# Side-chain swaps in an antibody Fv modelled against a YdhG-like protein

An arginine projected from a helix in the middle of the site, flanked by nonpolar side chains and glutamates, with aspartates farther out. The target was a YdhG-like domain-containing protein from Hyphomonadaceae, possibly a single domain of it, and the binder was an antibody Fv. All structures and binding outcomes described here were computed, and none was measured.

Target sequence: MPLPKAVAGYFDKLEGPMKAVAIRLSEAVYERGPHLKATYAWGQPCWIGNERVVSIMAHARHCNLQLWSGARMAEQYFGRIEGSGKMLRHVKVRSPDEIDDELIDIIDRAIQLDQDAPVRVR

Starting Fv sequences: VH: QVQLQQSGPELVRPGVSVKISCKGSGHTLTNYAIHWVRQSHVKSLEWIGVILEVFSLKNYNQRFKGKATMTVDKSSSTAYLELARLTSEDSAIYYCSRSYWFSRSGSVYWGQGTTLTVSS VL: DIMLTQSPLSLPVSLGDQASISCRSSQGFRSSFSRAFFEWYLQKPGQSPKLLIYKASKRASGVPDRFSGSGSGTDFILKISRVEAEDLGVYYCFQNYDFSGTFGGGTKLEIK

Numbering ran sequentially along each chain and followed no antibody scheme. In the starting model, the heavy-chain loops covered target L3, F11, K19 and I23, the light-chain loops surrounded the central arginine, target R24, and both chains reached target E27. Each trial was built on the running best and compared with it.

## 1. Heavy-chain V54R

After heavy-chain V54R, the predicted affinity for the target was lower. The CDR-H2 valine had only grazed target A8 and D12, whereas the arginine lay against target L3 and Y30 without forming a salt bridge. Neighbouring heavy-chain F55 lost target A8, among other losses, suggesting that the long, charged side chain disturbed the fit. The swap was dropped.

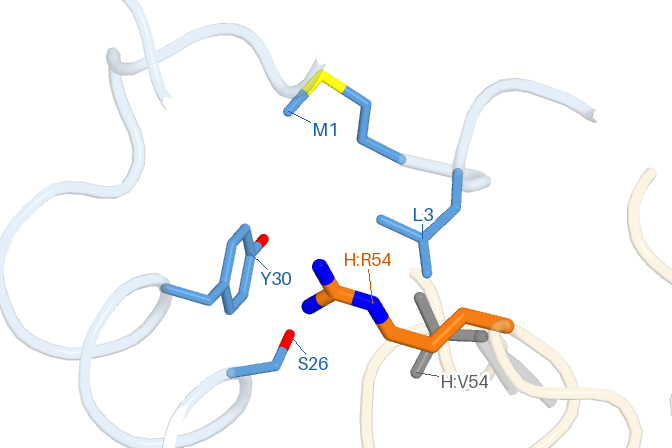
Heavy-chain V54R near target L3 and Y30, with the old binder laid onto the new pose (old side chain gray, new one orange, target residues blue). These views use one predicted model apiece and draw its polar contacts as dashes; the discussion ignores those that don't recur across predictions.

## 2. Heavy-chain F55W and light-chain G28S

Judged against the running best, heavy-chain F55W/light-chain G28S conferred greatly diminished predicted binding. Heavy-chain F55, in CDR-H2, had nestled among target L3, A8, F11 and I23, while light-chain G28, in CDR-L1, had skimmed target D97. The variant could not be placed reliably on the target. Crowding by tryptophan and loss of glycine's flexibility were both plausible, but could not be separated. Neither swap was kept.

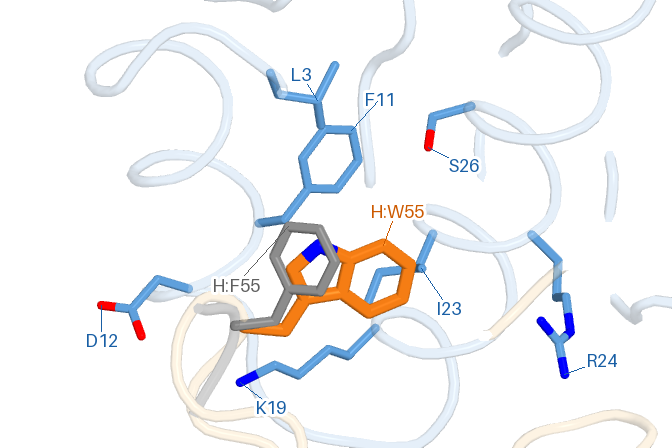
Heavy-chain F55W near target L3, F11 and I23, with the variant laid onto the earlier design's pose.

## 3. Light-chain F99E

Light-chain F99E merited a look because it impaired predicted binding. The CDR-L3 phenylalanine had rested against target A20, I23 and R24, whereas glutamate made no lasting contact. A small, charged side chain was probably a poor substitute for a ring on this largely nonpolar surface. Phenylalanine was retained.

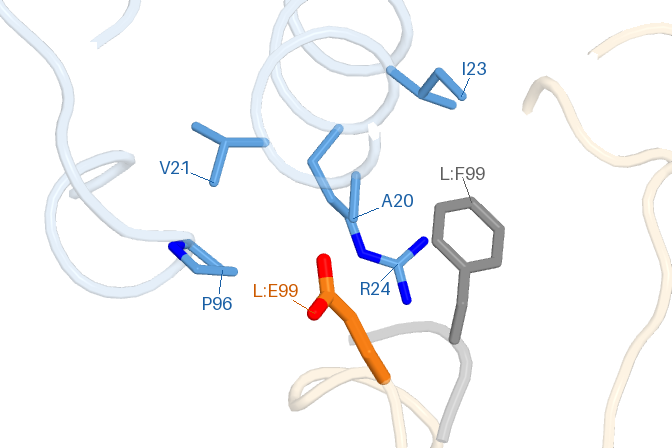
Light-chain F99E beside target A20, I23 and R24.

## 4. Heavy-chain F102L and light-chain Y97L

For the heavy-chain F102L/light-chain Y97L variant, predicted affinity rose sharply. In CDR-H3, the leucine kept the contact with target E27 and added Y30. In CDR-L3, the leucine still lay against target P96 and D97 and kept the backbone hydrogen bond to R24, but lacked tyrosine's bond to the D97 backbone. Heavy-chain Y100 also engaged target M1. This trial alone could not apportion the gain, and both swaps entered the running best.

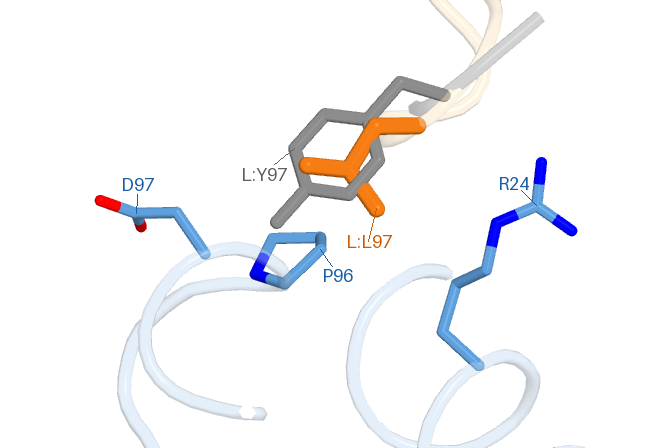
Light-chain Y97L beside target R24, P96 and D97.

## 5. Heavy-chain L57V

The next entry, heavy-chain L57V, was a predicted regression from the running best. The CDR-H2 leucine had leaned on target K19, while valine only brushed K19 and I23. The shorter side chain apparently lacked the reach, and salt bridges gained by heavy-chain R104 to target E27 and E31 did not compensate. Leucine stayed.

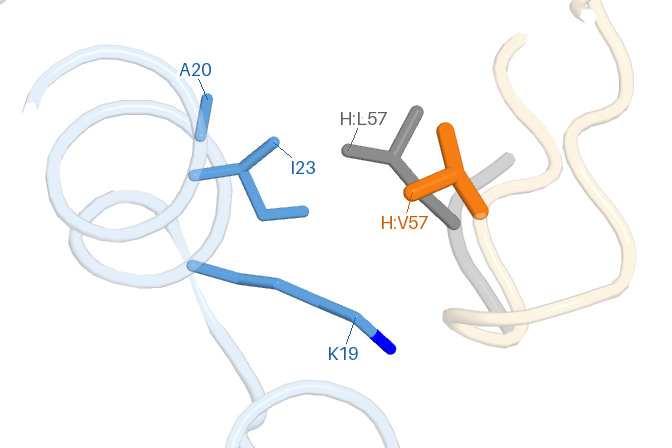
Heavy-chain L57V facing target K19, A20 and I23.

## 6. Light-chain F33Y

With light-chain F33Y, the binder was predicted to rank below the running best. The CDR-L1 phenylalanine had sat among target R24, E27, A28 and I99. Tyrosine hydrogen-bonded to the R24 backbone and reached I104, but left E27, and the heavy chain lost contacts with target M1 and K19. Accommodating the hydroxyl may have shifted the Fv. The swap was discarded.

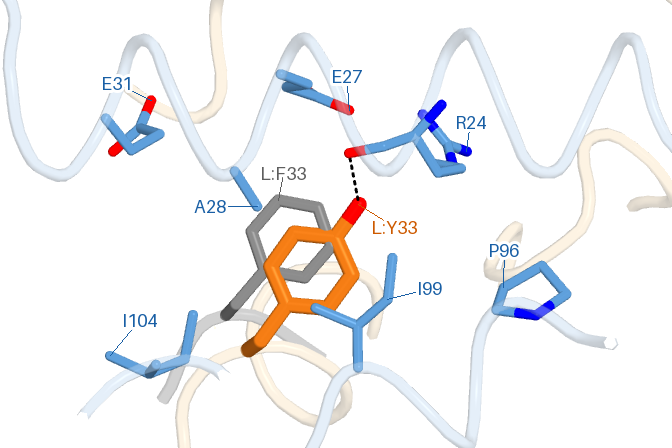
Light-chain F33Y among target R24, E27, A28, I99 and I104.

## 7. Light-chain S31T

After light-chain S31T, the computed affinity was lower. The CDR-L1 serine had hydrogen-bonded to the backbone of target I99 and fitted against D100 and D101. Threonine kept only the D100 contact, perhaps because its extra methyl group held the hydroxyl away from this target loop. Serine was kept.

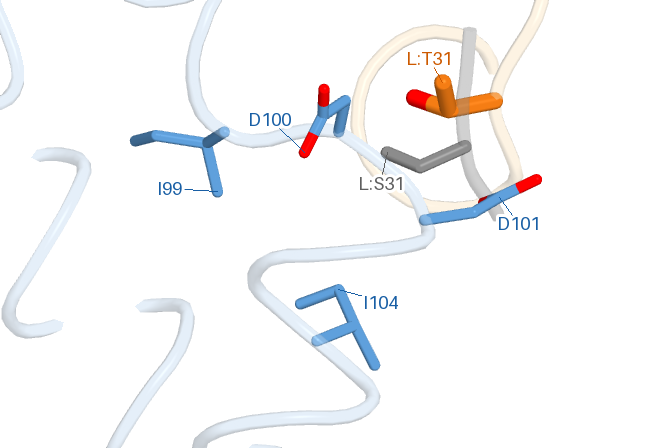
Light-chain S31T next to target I99, D100 and D101.

## 8. Light-chain R30L

Relative to the running best, light-chain R30L conferred diminished binding in the model. The CDR-L1 arginine had formed a salt bridge with target D97, whereas leucine came only marginally near target D101. Removing a positive charge beside this acidic patch was the likely cost, and the swap was set aside.

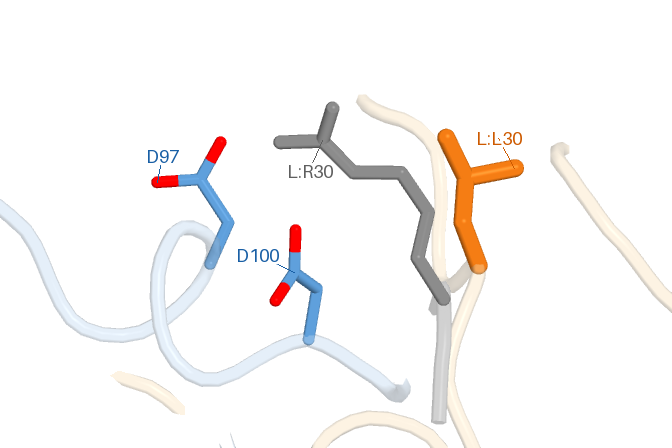
Light-chain R30L near target D97 and D100.

## 9. Heavy-chain L57F

Heavy-chain L57F deserved attention because it improved predicted binding. Leucine had met only target K19, while phenylalanine spread across K19, A20 and I23. Together with the valine result, this suggested that a larger nonpolar side chain covered the helix face better, including the hydrocarbon stem of the lysine. The swap was carried forward.

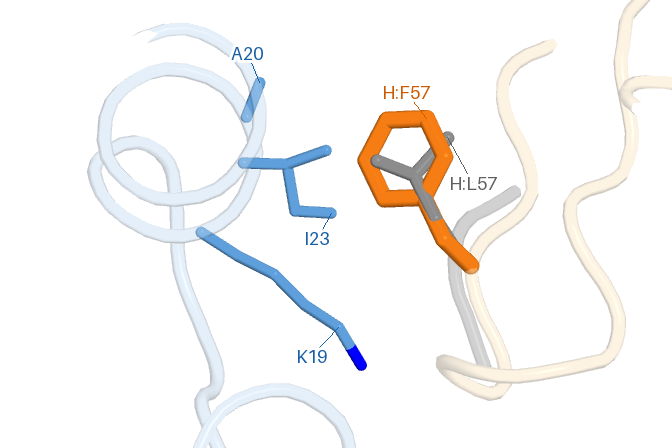
Heavy-chain L57F facing target K19, A20 and I23.

## 10. Heavy-chain L102F

For the heavy-chain L102F variant, which restored the starting residue, predicted affinity rose. Both side chains touched target M1 and Y30, and hydrogen bonds to target K19 and M1 were lost elsewhere, so the contacts did not explain the gain. The ring may simply have fitted more closely. The reversion joined the running best and implied that light-chain Y97L had driven the gain in trial 4, although the background now differed.

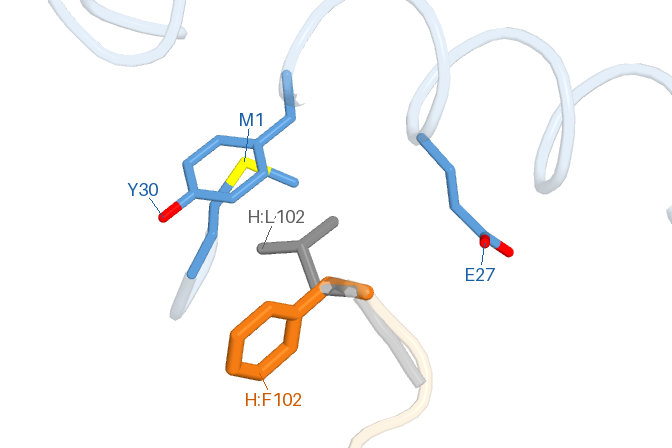
Heavy-chain L102F near target M1, E27 and Y30.

## 11. Light-chain F99Y

The light-chain F99Y entry showed essentially no predicted change from the running best. Tyrosine stayed against target I23 and R24, gave up A20, and added hydrogen bonds to R24 and E27. These bonds may only have repaid the lost contact and the cost of drawing polar groups out of water. Phenylalanine remained.

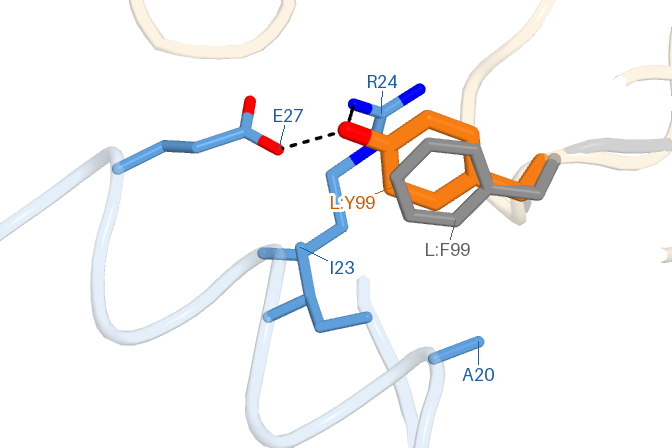
Light-chain F99Y beside target A20, I23, R24 and E27.

## 12. Heavy-chain S56D

With heavy-chain S56D, the binder was expected to rank below the running best. The CDR-H2 serine had hydrogen-bonded to target D12, and aspartate instead placed a negative charge beside that carboxylate. Repulsion probably outweighed a regained backbone hydrogen bond to target K19. The swap was not adopted.

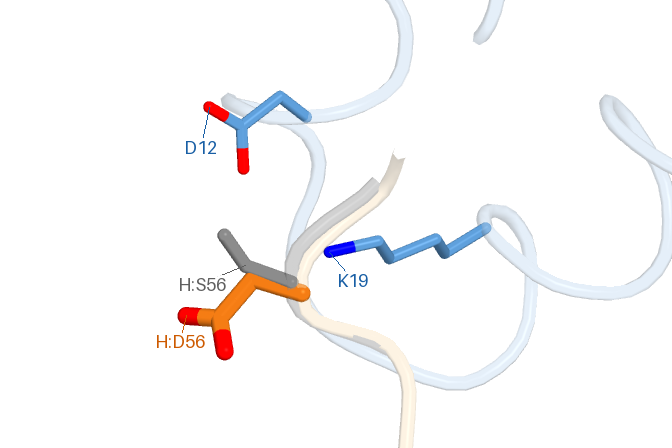
Heavy-chain S56D near target D12 and K19.

## 13. Heavy-chain F57I and light-chain S31R

After heavy-chain F57I/light-chain S31R, the predicted affinity was much lower, and no dependable binding mode emerged. One swap removed the ring covering target K19, A20 and I23, and the other put a bulky side chain where serine had bonded to the target I99 backbone. Earlier trials made both plausible liabilities, but neither was isolated. Both were dropped.

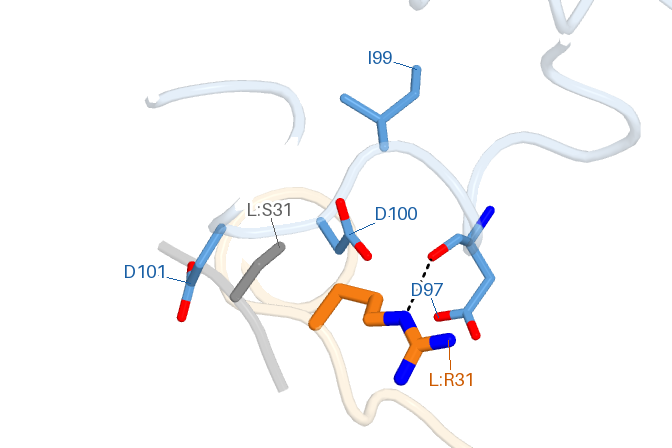
Light-chain S31R near target D97, I99, D100 and D101.

## 14. Light-chain L97F

Judged against the running best, light-chain L97F conferred no appreciable change in predicted binding. Like leucine, phenylalanine lay against target P96 and D97 and preserved the backbone hydrogen bond to R24. The position thus seemed to accept either nonpolar shape, hinting that the starting tyrosine's drawback had been its hydroxyl. Leucine was retained.

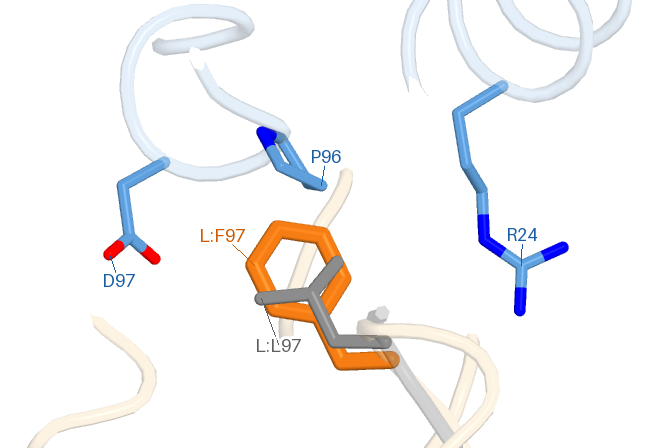
Light-chain L97F beside target R24, P96 and D97.

## 15. Light-chain F99E in the updated background

Light-chain F99E was worth a second look because it severely impaired predicted binding. This time glutamate touched target A20 and formed a salt bridge with R24, but lost I23 and sat close to the like-charged E27. Heavy-chain contacts also rearranged, with CDR-H2 losing its hydrogen bonds to target D12 and K19. As in trial 3, loss of the ring was the likely problem, and the swap was discarded.

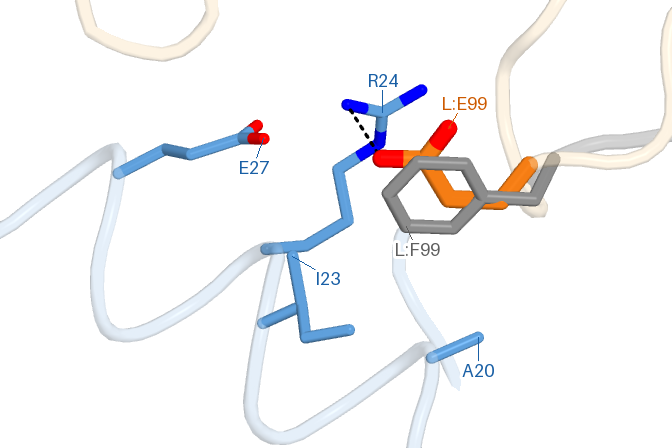
Light-chain F99E beside target A20, I23, R24 and E27.

## 16. Heavy-chain F102V

For the heavy-chain F102V variant, predicted affinity fell steeply. Valine still met target Y30 but no longer reached M1. Since phenylalanine had also outperformed leucine, this CDR-H3 position appeared to reward a large, flat side chain. Phenylalanine stayed.

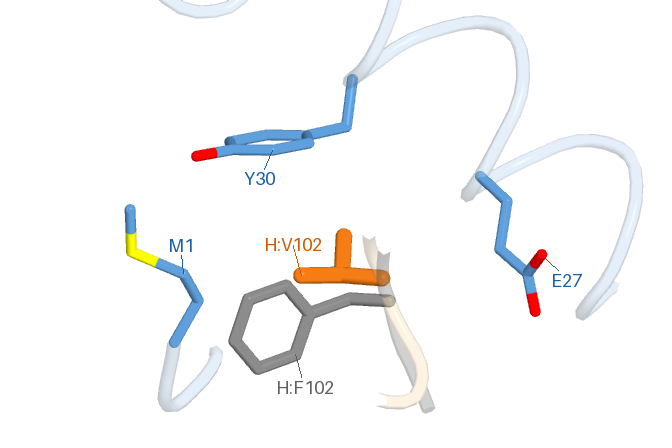
Heavy-chain F102V near target M1, E27 and Y30.

## 17. Light-chain F33V

The light-chain F33V entry was a large predicted regression from the running best. Valine touched target I99 and I104 but left R24, E27 and A28, and light-chain S31 lost its hydrogen bond to the I99 backbone. Valine was probably too small to span the gap between the target's helix and loop. The swap was not kept.

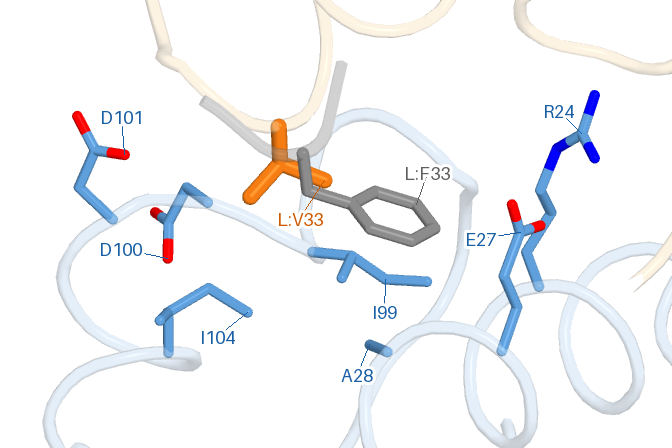
Light-chain F33V among target R24, E27, A28, I99 and I104.

## Final design

The overall best was the design from trial 10, which differed from the start by heavy-chain L57F/light-chain Y97L. It was predicted to bind far better than the starting Fv, and its interface was modelled with confidence.

Final Fv sequences: VH: QVQLQQSGPELVRPGVSVKISCKGSGHTLTNYAIHWVRQSHVKSLEWIGVILEVFSFKNYNQRFKGKATMTVDKSSSTAYLELARLTSEDSAIYYCSRSYWFSRSGSVYWGQGTTLTVSS VL: DIMLTQSPLSLPVSLGDQASISCRSSQGFRSSFSRAFFEWYLQKPGQSPKLLIYKASKRASGVPDRFSGSGSGTDFILKISRVEAEDLGVYYCFQNLDFSGTFGGGTKLEIK

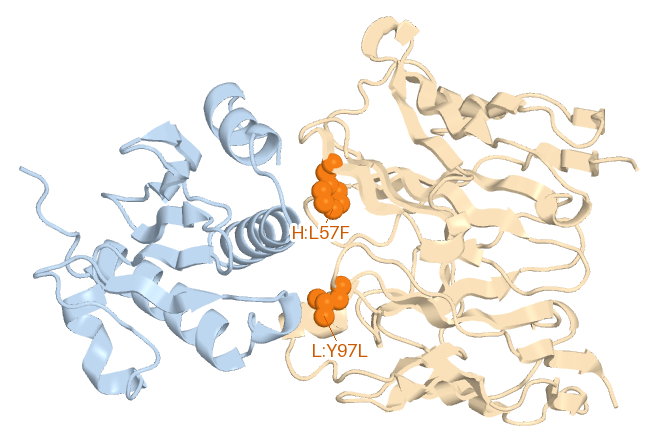
The whole final complex, with the target in pale blue, the binder in pale orange and the side chains that differ from the start as orange spheres.

## What the predictions favored at this site

The predictions favored aromatic rings along the target helix running from K19 to Y30. Phenylalanine suited heavy-chain 57 over target K19, A20 and I23, heavy-chain 102 against target M1 and Y30, and light-chain 33 between target R24, A28 and I99. Light-chain 99, over target I23 and R24, took phenylalanine or tyrosine, and light-chain 97, beside target P96, took leucine or phenylalanine. Heavy-chain F55 and W101 covered target L3 and I23, although neither was varied alone.

At the acidic margins, the models preferred serine at heavy-chain 56, for target D12, and at light-chain 31, for the target I99 backbone. Arginine outperformed leucine at light-chain 30, although its salt bridge with target D97 was not evident in the final model.

The predictions disfavored valine at the ring positions, acidic side chains at heavy-chain 56 and light-chain 99, arginine at heavy-chain 54, and even an added methyl at light-chain 31 or hydroxyl at light-chain 33. Overall, close nonpolar fit tracked predicted binding better than new hydrogen bonds or salt bridges did.